# Editing a minibinder against a phage gp6-like head-tail connector protein

The starting design is a 91-residue minibinder that lays its fifth strand along the C-terminal end of its target, a phage gp6-like head-tail connector protein.

Target sequence: MIIKELNAPEKTLINIKELREFLRIDSEVFDESIKQSLKAAITEFENRTNRILVKNNYEISFFNERVVLAPFNSLENAQFKAEFKTNSNVLYCEGSGRMIVNLGYEELPEDIKLWLKNYCLHAFENTSFPNISKALINRYKISFF

Starting design: MPKKVKIKFTKDNKLKILVDGKVVEEYDFEEIGIPEEDAGFEKEVDVEMDPGDIDNFAFKLPSGLFLELSIEMDENGNVFVKEINVMKLVV

Folding the sequences together gives this model.
């Protein structure tokens, strides 16, 4: 599956000042390292849950596979032979196709935001990520059989 | 303490949830909305769950319908079904 973001996002998921306060950092010297850690956190969460956190229009291409993506907001365009279904803001596809869909959160859930912050803290301090963080991943993850 | 949870669709048209080998939840296909066209569907999935976990599943039925299933383990290790929905495919 290939996913392309079609527009530049208008805002960041977590304000850099809020993230500095969580990390207990009083200086802007580390802002680029913090931003990089946030990007890594977002990528890790999205890969493990099949969730897209940044609300946008996405172009999705898939070939002989099953696709689960959430949150699904609207379908803009789809090819024939693509089977898709949506319930509880989840997009299910099987087969091959190309579509433009709106995915992502208008308002990021606070539990996901906290997960991202804790990921950044772990990455910045080189510490182990606790098992509670895996429980949140499972809560958002959907296994398709 | 984690427990082994099994989700089982049986040939006699039952959805069973087993915890450490014991059936704790059982549903007839008809009562949860699986149509007669999908009778005899068999599937078995094993997962490990910790207290406080919620796990979410989707199953493709032979007819092309999808069944969504959410399972929760509470803090005492009791397992129960939060949600079962059978959905039609939208094209």
């Amino acid at each position: 599956m290939i996913i392309k973001e079609l527009n530049a996002p208008e805002k960041t998921l977590i304000n850099i000042k809020e993230l500095r306060e969580f990390l207990r950092i009083d200086s802007e010297v580390f802002d680029e390292s913090i931003k990089q850690s946030l990007k890594a956190a977002i990528t890790e969460f999205e890969n493990r849950t099949n969730r897209i956190l940044v609300k946008n229009n996405y172009e999705i291409s898939f070939f002989n596979e099953r696709v689960v993506l959430a949150p699904f907001n609207s379908l803009e365009n789809a090819q024939f032979k693509a089977e898709f279904k949506t319930n509880s803001n989840v997009l299910y596809c099987e087969g091959s196709g190309r579509m433009i869909v709106n995915l992502g959160y208008e308002e990021l859930p606070e539990d996901i935001k906290l997960w991202l912050k804790n990921y950044c803290l772990h990455a910045f301090e080189n510490t182990s990520f606790p098992n509670i963080s895996k429980a949140l991943i499972n809560r958002y993850k959907i296994s398709f059989f | 303490m984690p427990k082994k949870v099994k989700i089982k669709f049986t040939k006699d048209n039952k959805l069973k949830i087993l915890v450490d080998g014991k059936v704790v939840e059982e549903y007839d296909f008809e009562e949860i909305g699986i149509p007669e066209e999908d009778a005899g569907f068999e599937k078995e999935v094993d997962v490990e769950m910790d207290p406080g976990d919620i796990d979410n599943f989707a199953f493709k039925l032979p007819s092309g319908l999808f069944l969504e299933l959410s399972i929760e383990m509470d803090e005492n290790g009791n397992v129960f079904v939060k949600e079962i929905n059978v959905m039609k495919l939208v094209v």

The binder's Asn56, Ala58 and Lys60 pair through backbone hydrogen bonds with the target's Ser143 and Phe145, as strands do in a sheet. Several binder side chains gather around that phenylalanine, while the binder's sixth strand reaches the target's Tyr92 and Phe144.

Every structure and binding outcome here is computed, and none has been measured. Each trial makes its substitutions in the best design so far and is compared with it.

## Trial 1: K88V+V91E

The binder's Lys88 and Val91 only graze the target's Lys85 and Phe84, respectively. Predicted binding stays about where it was. Neither replacement makes a lasting contact, and there was probably little to lose.

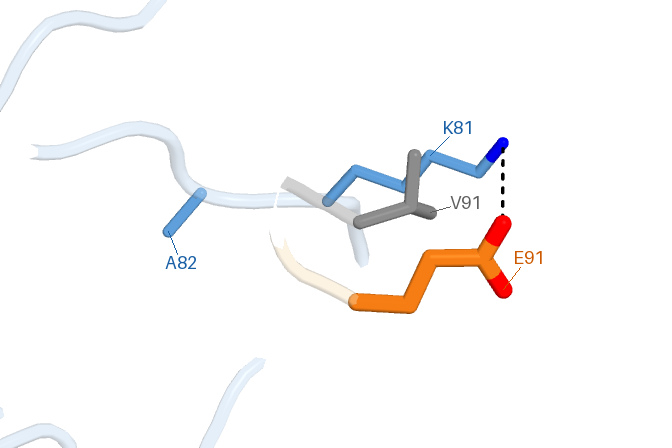
V91E near the target's Lys81 and Ala82, with the old side chain gray, the new one orange and target residues blue. Only one of the repeated predictions is pictured each time, with dashes for its possible hydrogen bonds; the description keeps to bonds found in a majority of the models.

## Trial 2: E68S

The binder's Glu68 packs against and hydrogen-bonds to the target's Asn87 and Tyr92. With serine there, the complex is predicted to form far less readily. No reliable pose emerges, perhaps because serine is too short to reach those partners.

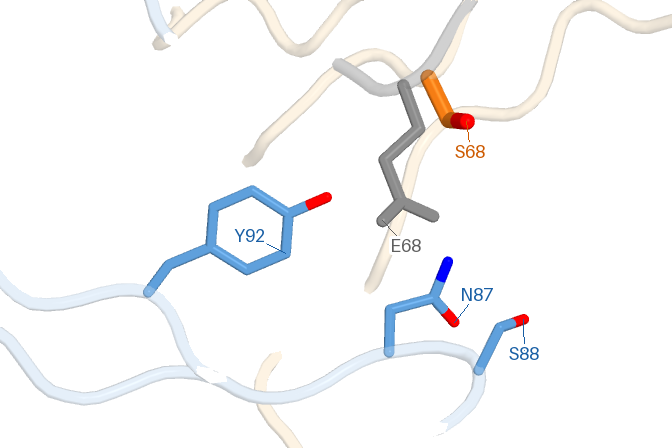
E68S with the target's Asn87, Ser88 and Tyr92.

## Trial 3: A58L+V86N

The binder's Ala58 nestles against the target's Tyr92 and Phe144, while its Val86 has no regular partner. This variant is expected to bind less tightly. Leu58 keeps the strand pairing but loses Tyr92, and the binder's Asn56 and Glu68 shed hydrogen bonds. Crowding by leucine is plausible, though V86N may contribute.

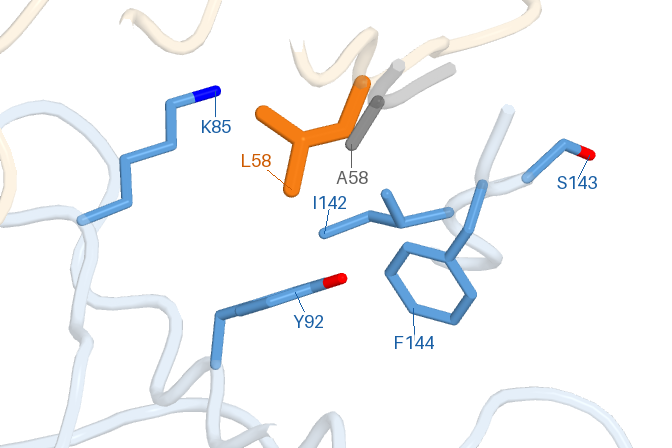
A58L with the target's Tyr92, Ile142 and Phe144.

## Trial 4: A58F

This time the binder's Ala58 changes alone, trading its methyl group for a ring. The short version: likely much worse binding. The model finds no convincing pose, suggesting that space by the target's Tyr92 and Phe144 is tight.

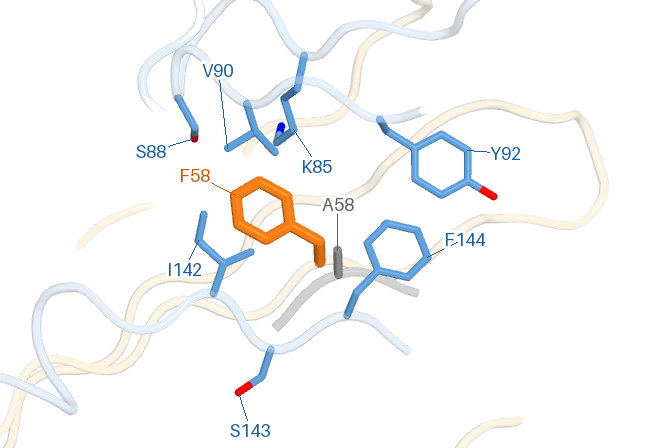
A58F with the target's Tyr92, Ile142 and Phe144.

## Trial 5: F59N+L89W

The binder's Phe59 rests on the target's Phe145, and its Leu89 on the target's Lys85. Predicted affinity is far lower, with no dependable pose. Losing aromatic packing could be responsible, as could adding a bulky tryptophan.

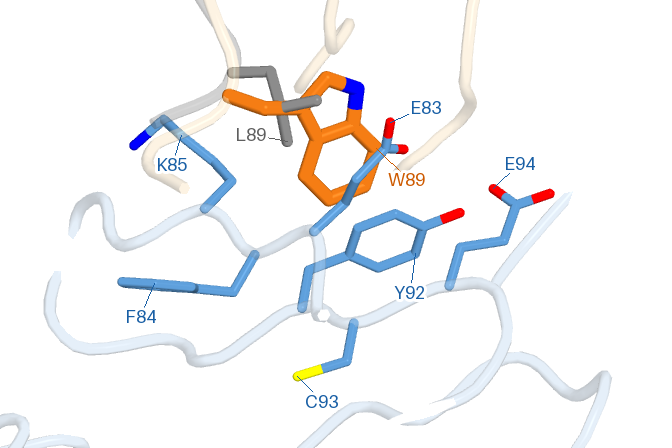
L89W with the target's Phe84, Lys85 and Tyr92.

## Trial 6: D55N

The binder's Asp55 just brushes the target's Asn138. The prediction is that neutralizing it enhances binding, so D55N is carried forward. Asn55 makes the same faint contact, but the binder's Asp50 gains a salt bridge to the target's Lys134. Any benefit may therefore be indirect.

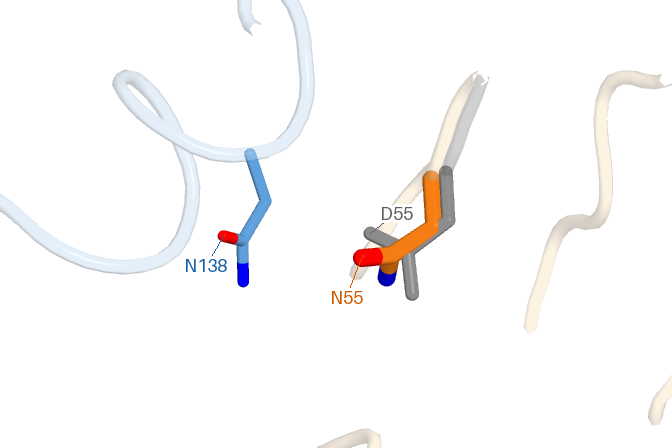
D55N beside the target's Asn138.

## Trial 7: N56F+V90F

The binder's Asn56 hydrogen-bonds to the target's backbone at Asn138, Arg139 and Lys141, while the binder's Val90 skims target residues 84–86. Modelled binding gets much worse, and no pose is trustworthy. Phenylalanine cannot replace the amide's hydrogen bonds, a likely cause, although V90F is not tested separately.

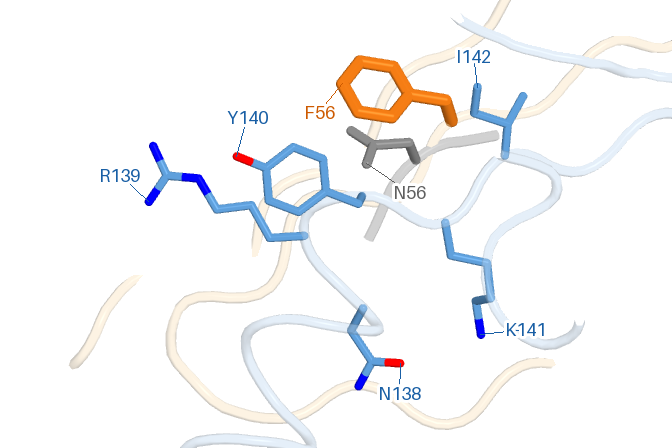
N56F with the target's Asn138, Arg139 and Lys141.

## Trial 8: I54P+L65E

The binder's Ile54 leans on the target's Arg139, and its Leu65 makes no consistent contact. The complex should form about as readily. Pro54 touches the target's Ala135, Asn138 and Arg139, and the binder's Asp53 gains a hydrogen bond to Asn138. These extra contacts bring no clear advantage, so the pair is left behind.

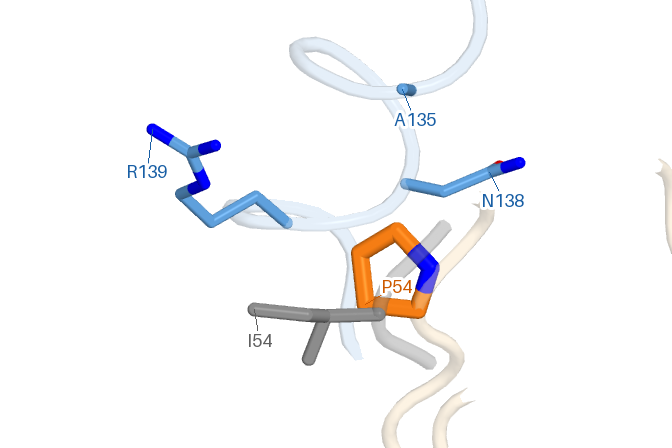
I54P with the target's Ala135, Asn138 and Arg139.

## Trial 9: A58E+F59R

The binder's Ala58 sits against the target's Tyr92 and Phe144, and its Phe59 against the target's Phe145. This variant is expected to bind less tightly. Glu58 forms a salt bridge with the target's Lys85, and Arg59 hydrogen-bonds to the Phe145 backbone. However, the binder's Asn56 loses hydrogen bonds and its Asp50 salt bridge disappears. The new polar contacts apparently fail to repay the disruption.

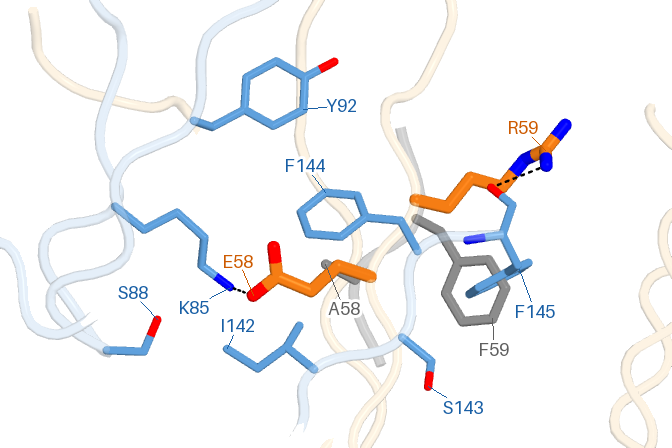
A58E+F59R with the target's Lys85, Tyr92, Phe144 and Phe145.

## Trial 10: D50E+F57A

The binder's Asp50 pairs with the target's Lys134, and its Phe57 covers the target's Ser143 and Phe145. Binding is likely to be worse. Glu50 loses the salt bridge, Ala57 reaches only Phe145, and the binder's Lys60 drops its backbone bond to that residue. Either substitution could be loosening the interface.

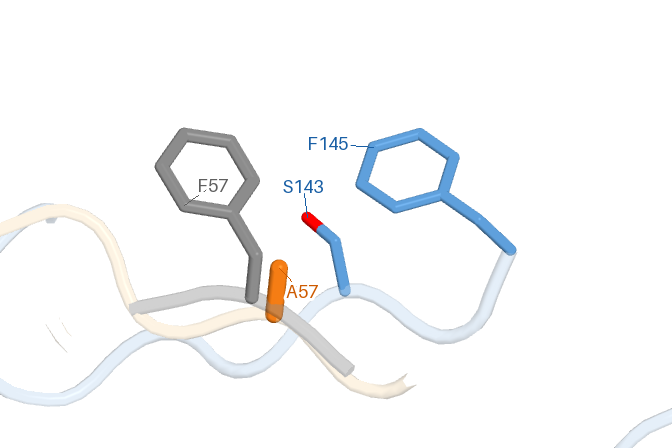
F57A with the target's Ser143 and Phe145.

## Trial 11: F57Y+L65Q

The binder's Phe57, against the target's Ser143 and Phe145, gains a hydroxyl, while its uninvolved Leu65 turns polar. Predicted affinity is similar. Tyr57 keeps both contacts, presumably because the ring is preserved, and Gln65 finds no partner.

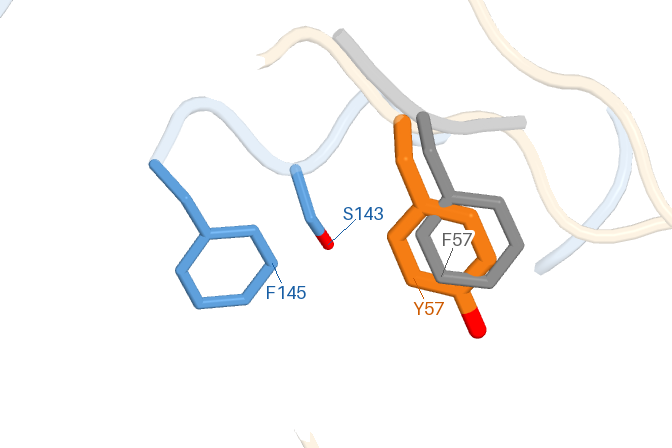
F57Y with the target's Ser143 and Phe145.

## Trial 12: N55K+V91I

The binder's Asn55 and Val91 lightly touch the target's Asn138 and Phe84, respectively. The predicted call is no real effect on binding. Lys55 stays marginal, while Ile91 settles against the target's Leu75, Phe84 and Thr86, packing that seems to add little. The best design so far still differs from the start only by D55N.

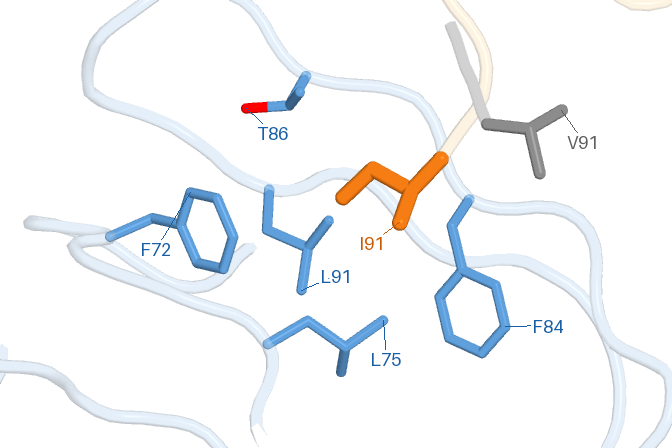
V91I with the target's Leu75, Phe84 and Thr86.

## Trial 13: L18I+F66V

The binder's Leu18 has no stable target contact, while its Phe66 meets the target's Lys85, Tyr92 and Phe144. Modelled binding gets better, and both substitutions are kept. Val66 retains the two aromatic partners, and the binder's Lys60 now reaches the target's Arg66. A smaller side chain may fit more comfortably, though Ile18 could help from within the binder.

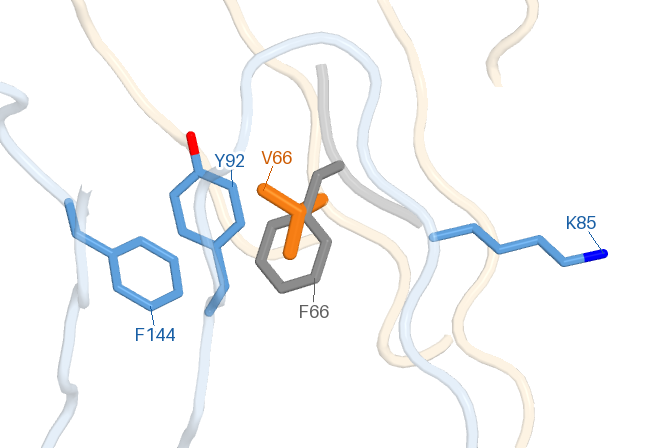
F66V with the target's Lys85, Tyr92 and Phe144.

## Trial 14: D50G+E68V

The binder's Asp50 by now lacks a steady partner, while its Glu68 still hydrogen-bonds to the target's Tyr92. The complex is predicted to form far less readily. Neither replacement holds on to the target, and the binder's Ala58 loses Tyr92 too. Together with E68S, this points to the glutamate as the likelier loss.

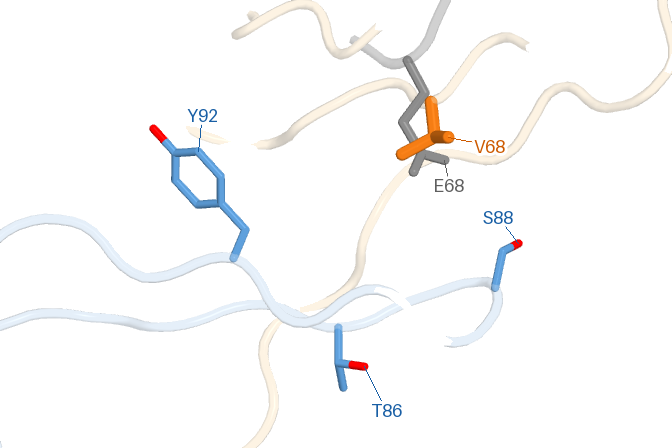
E68V with the target's Thr86, Ser88 and Tyr92.

## Trial 15: I54L+M87E

In the current model, the binder's Ile54 hardly reaches the target's Asn138 and Arg139, and its Met87 lies against the target's Lys85, Thr86 and Tyr92. This variant should bind more tightly, and it becomes the best design so far. Leu54 rests on Arg139, while Glu87 keeps Thr86 and Tyr92 and hydrogen-bonds to the target's Asn87 backbone. Either change could explain the gain.

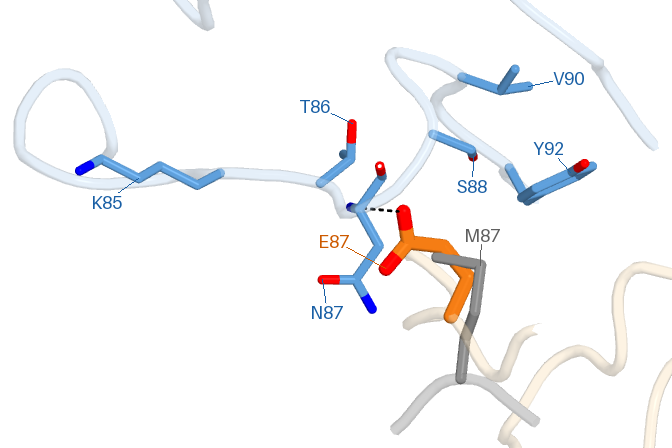
M87E with the target's Thr86, Asn87 and Tyr92.

## Trial 16: L54E

The binder's new Leu54 lies against the target's Arg139. With glutamate there, binding is likely worse. Glu54 still touches the arginine but forms no salt bridge. This spot seems to prefer nonpolar packing, consistent with the tolerance for isoleucine and proline.

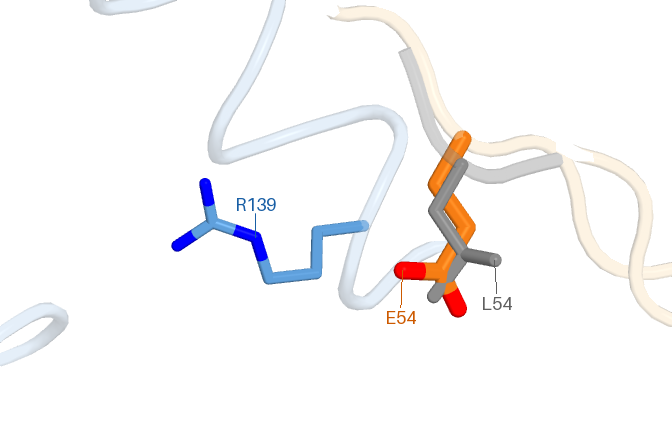
L54E beside the target's Arg139.

## Trial 17: N56F+F57L

The binder's Asn56 grips the target's backbone at Asn138, Arg139 and Lys141, and its Phe57 contacts the target's Phe145. Predicted affinity is far lower. The pose shifts, and although Leu57 still meets Phe145, Phe56 makes none of the amide's hydrogen bonds. As in trial 7, their loss is the leading suspect.

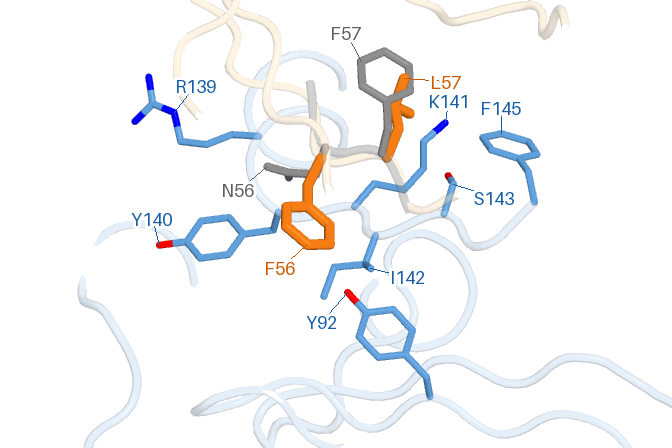
N56F+F57L with the target's Arg139, Lys141, Ile142 and Phe145.

## Trial 18: N55H+A58F

The binder's Asn55 grazes the target's Asn138, and its Ala58 tucks against the target's Tyr92 and Phe144. The prediction is reduced binding. His55 packs against Asn138, but the pose moves, Phe58 loses Tyr92, and the binder's Asn56 gives up hydrogen bonds. Crowding at position 58 again seems likely.

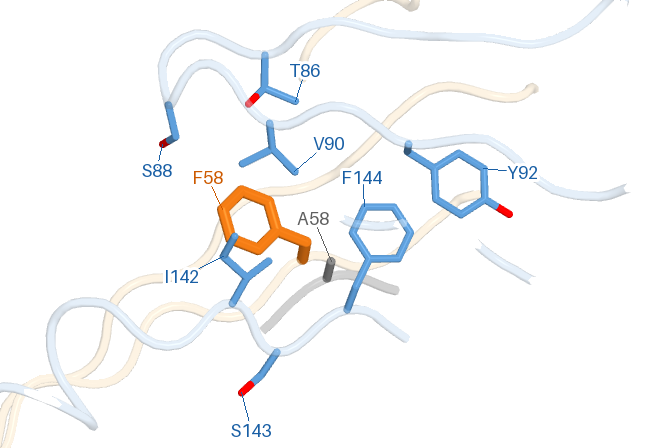
A58F with the target's Ser88, Tyr92, Ile142 and Phe144.

## The final design

The overall best comes from trial 15 and carries L18I+I54L+D55N+F66V+M87E. It is predicted to bind far better than the start, with a confidently modelled interface. Its unchanged Leu89 and Val90 also lie along the target's strand around Tyr92 to Glu94.

Final design: MPKKVKIKFTKDNKLKIIVDGKVVEEYDFEEIGIPEEDAGFEKEVDVEMDPGDLNNFAFKLPSGLVLELSIEMDENGNVFVKEINVEKLVV

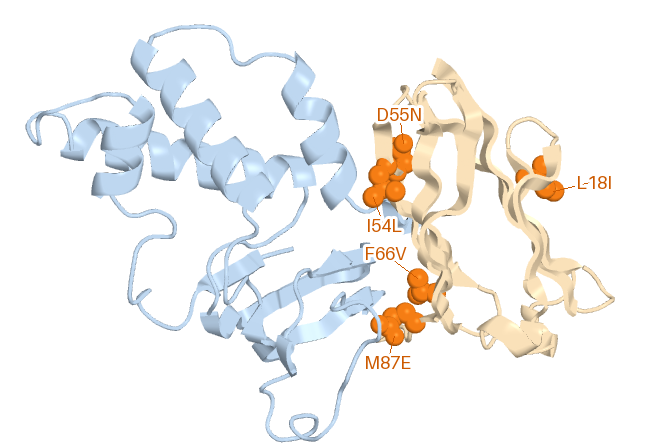
The final complex, with the target pale blue, the binder pale orange and side chains that differ from the start as orange spheres.

## What this target wants

The predictions favor a binder strand paired with the target's Ser143 and Phe145. Along it, they favor asparagine at binder position 56 to hydrogen-bond to the target's backbone, and a small alanine at 58 against the target's Tyr92 and Phe144. Aromatic rings at binder positions 57 and 59 appear to suit the target's Phe145, though neither was changed alone. The binder's Lys60 supplies a salt bridge to the target's Glu94.

Around the target's Tyr92, the models favor glutamate at binder position 68. Valine at 66 and glutamate at 87 also belong to improved designs, each arriving with a second substitution. Toward the target's Asn138 and Arg139, a nonpolar binder residue 54 and asparagine rather than aspartate at 55 are preferred.

The changes to avoid, according to these predictions, are enlarging binder residue 58, putting phenylalanine at 56, shortening Glu68 and placing glutamate at 54. Binder positions 65, 88 and 91 tolerate the substitutions tried, and added contacts alone do not reliably improve predicted binding.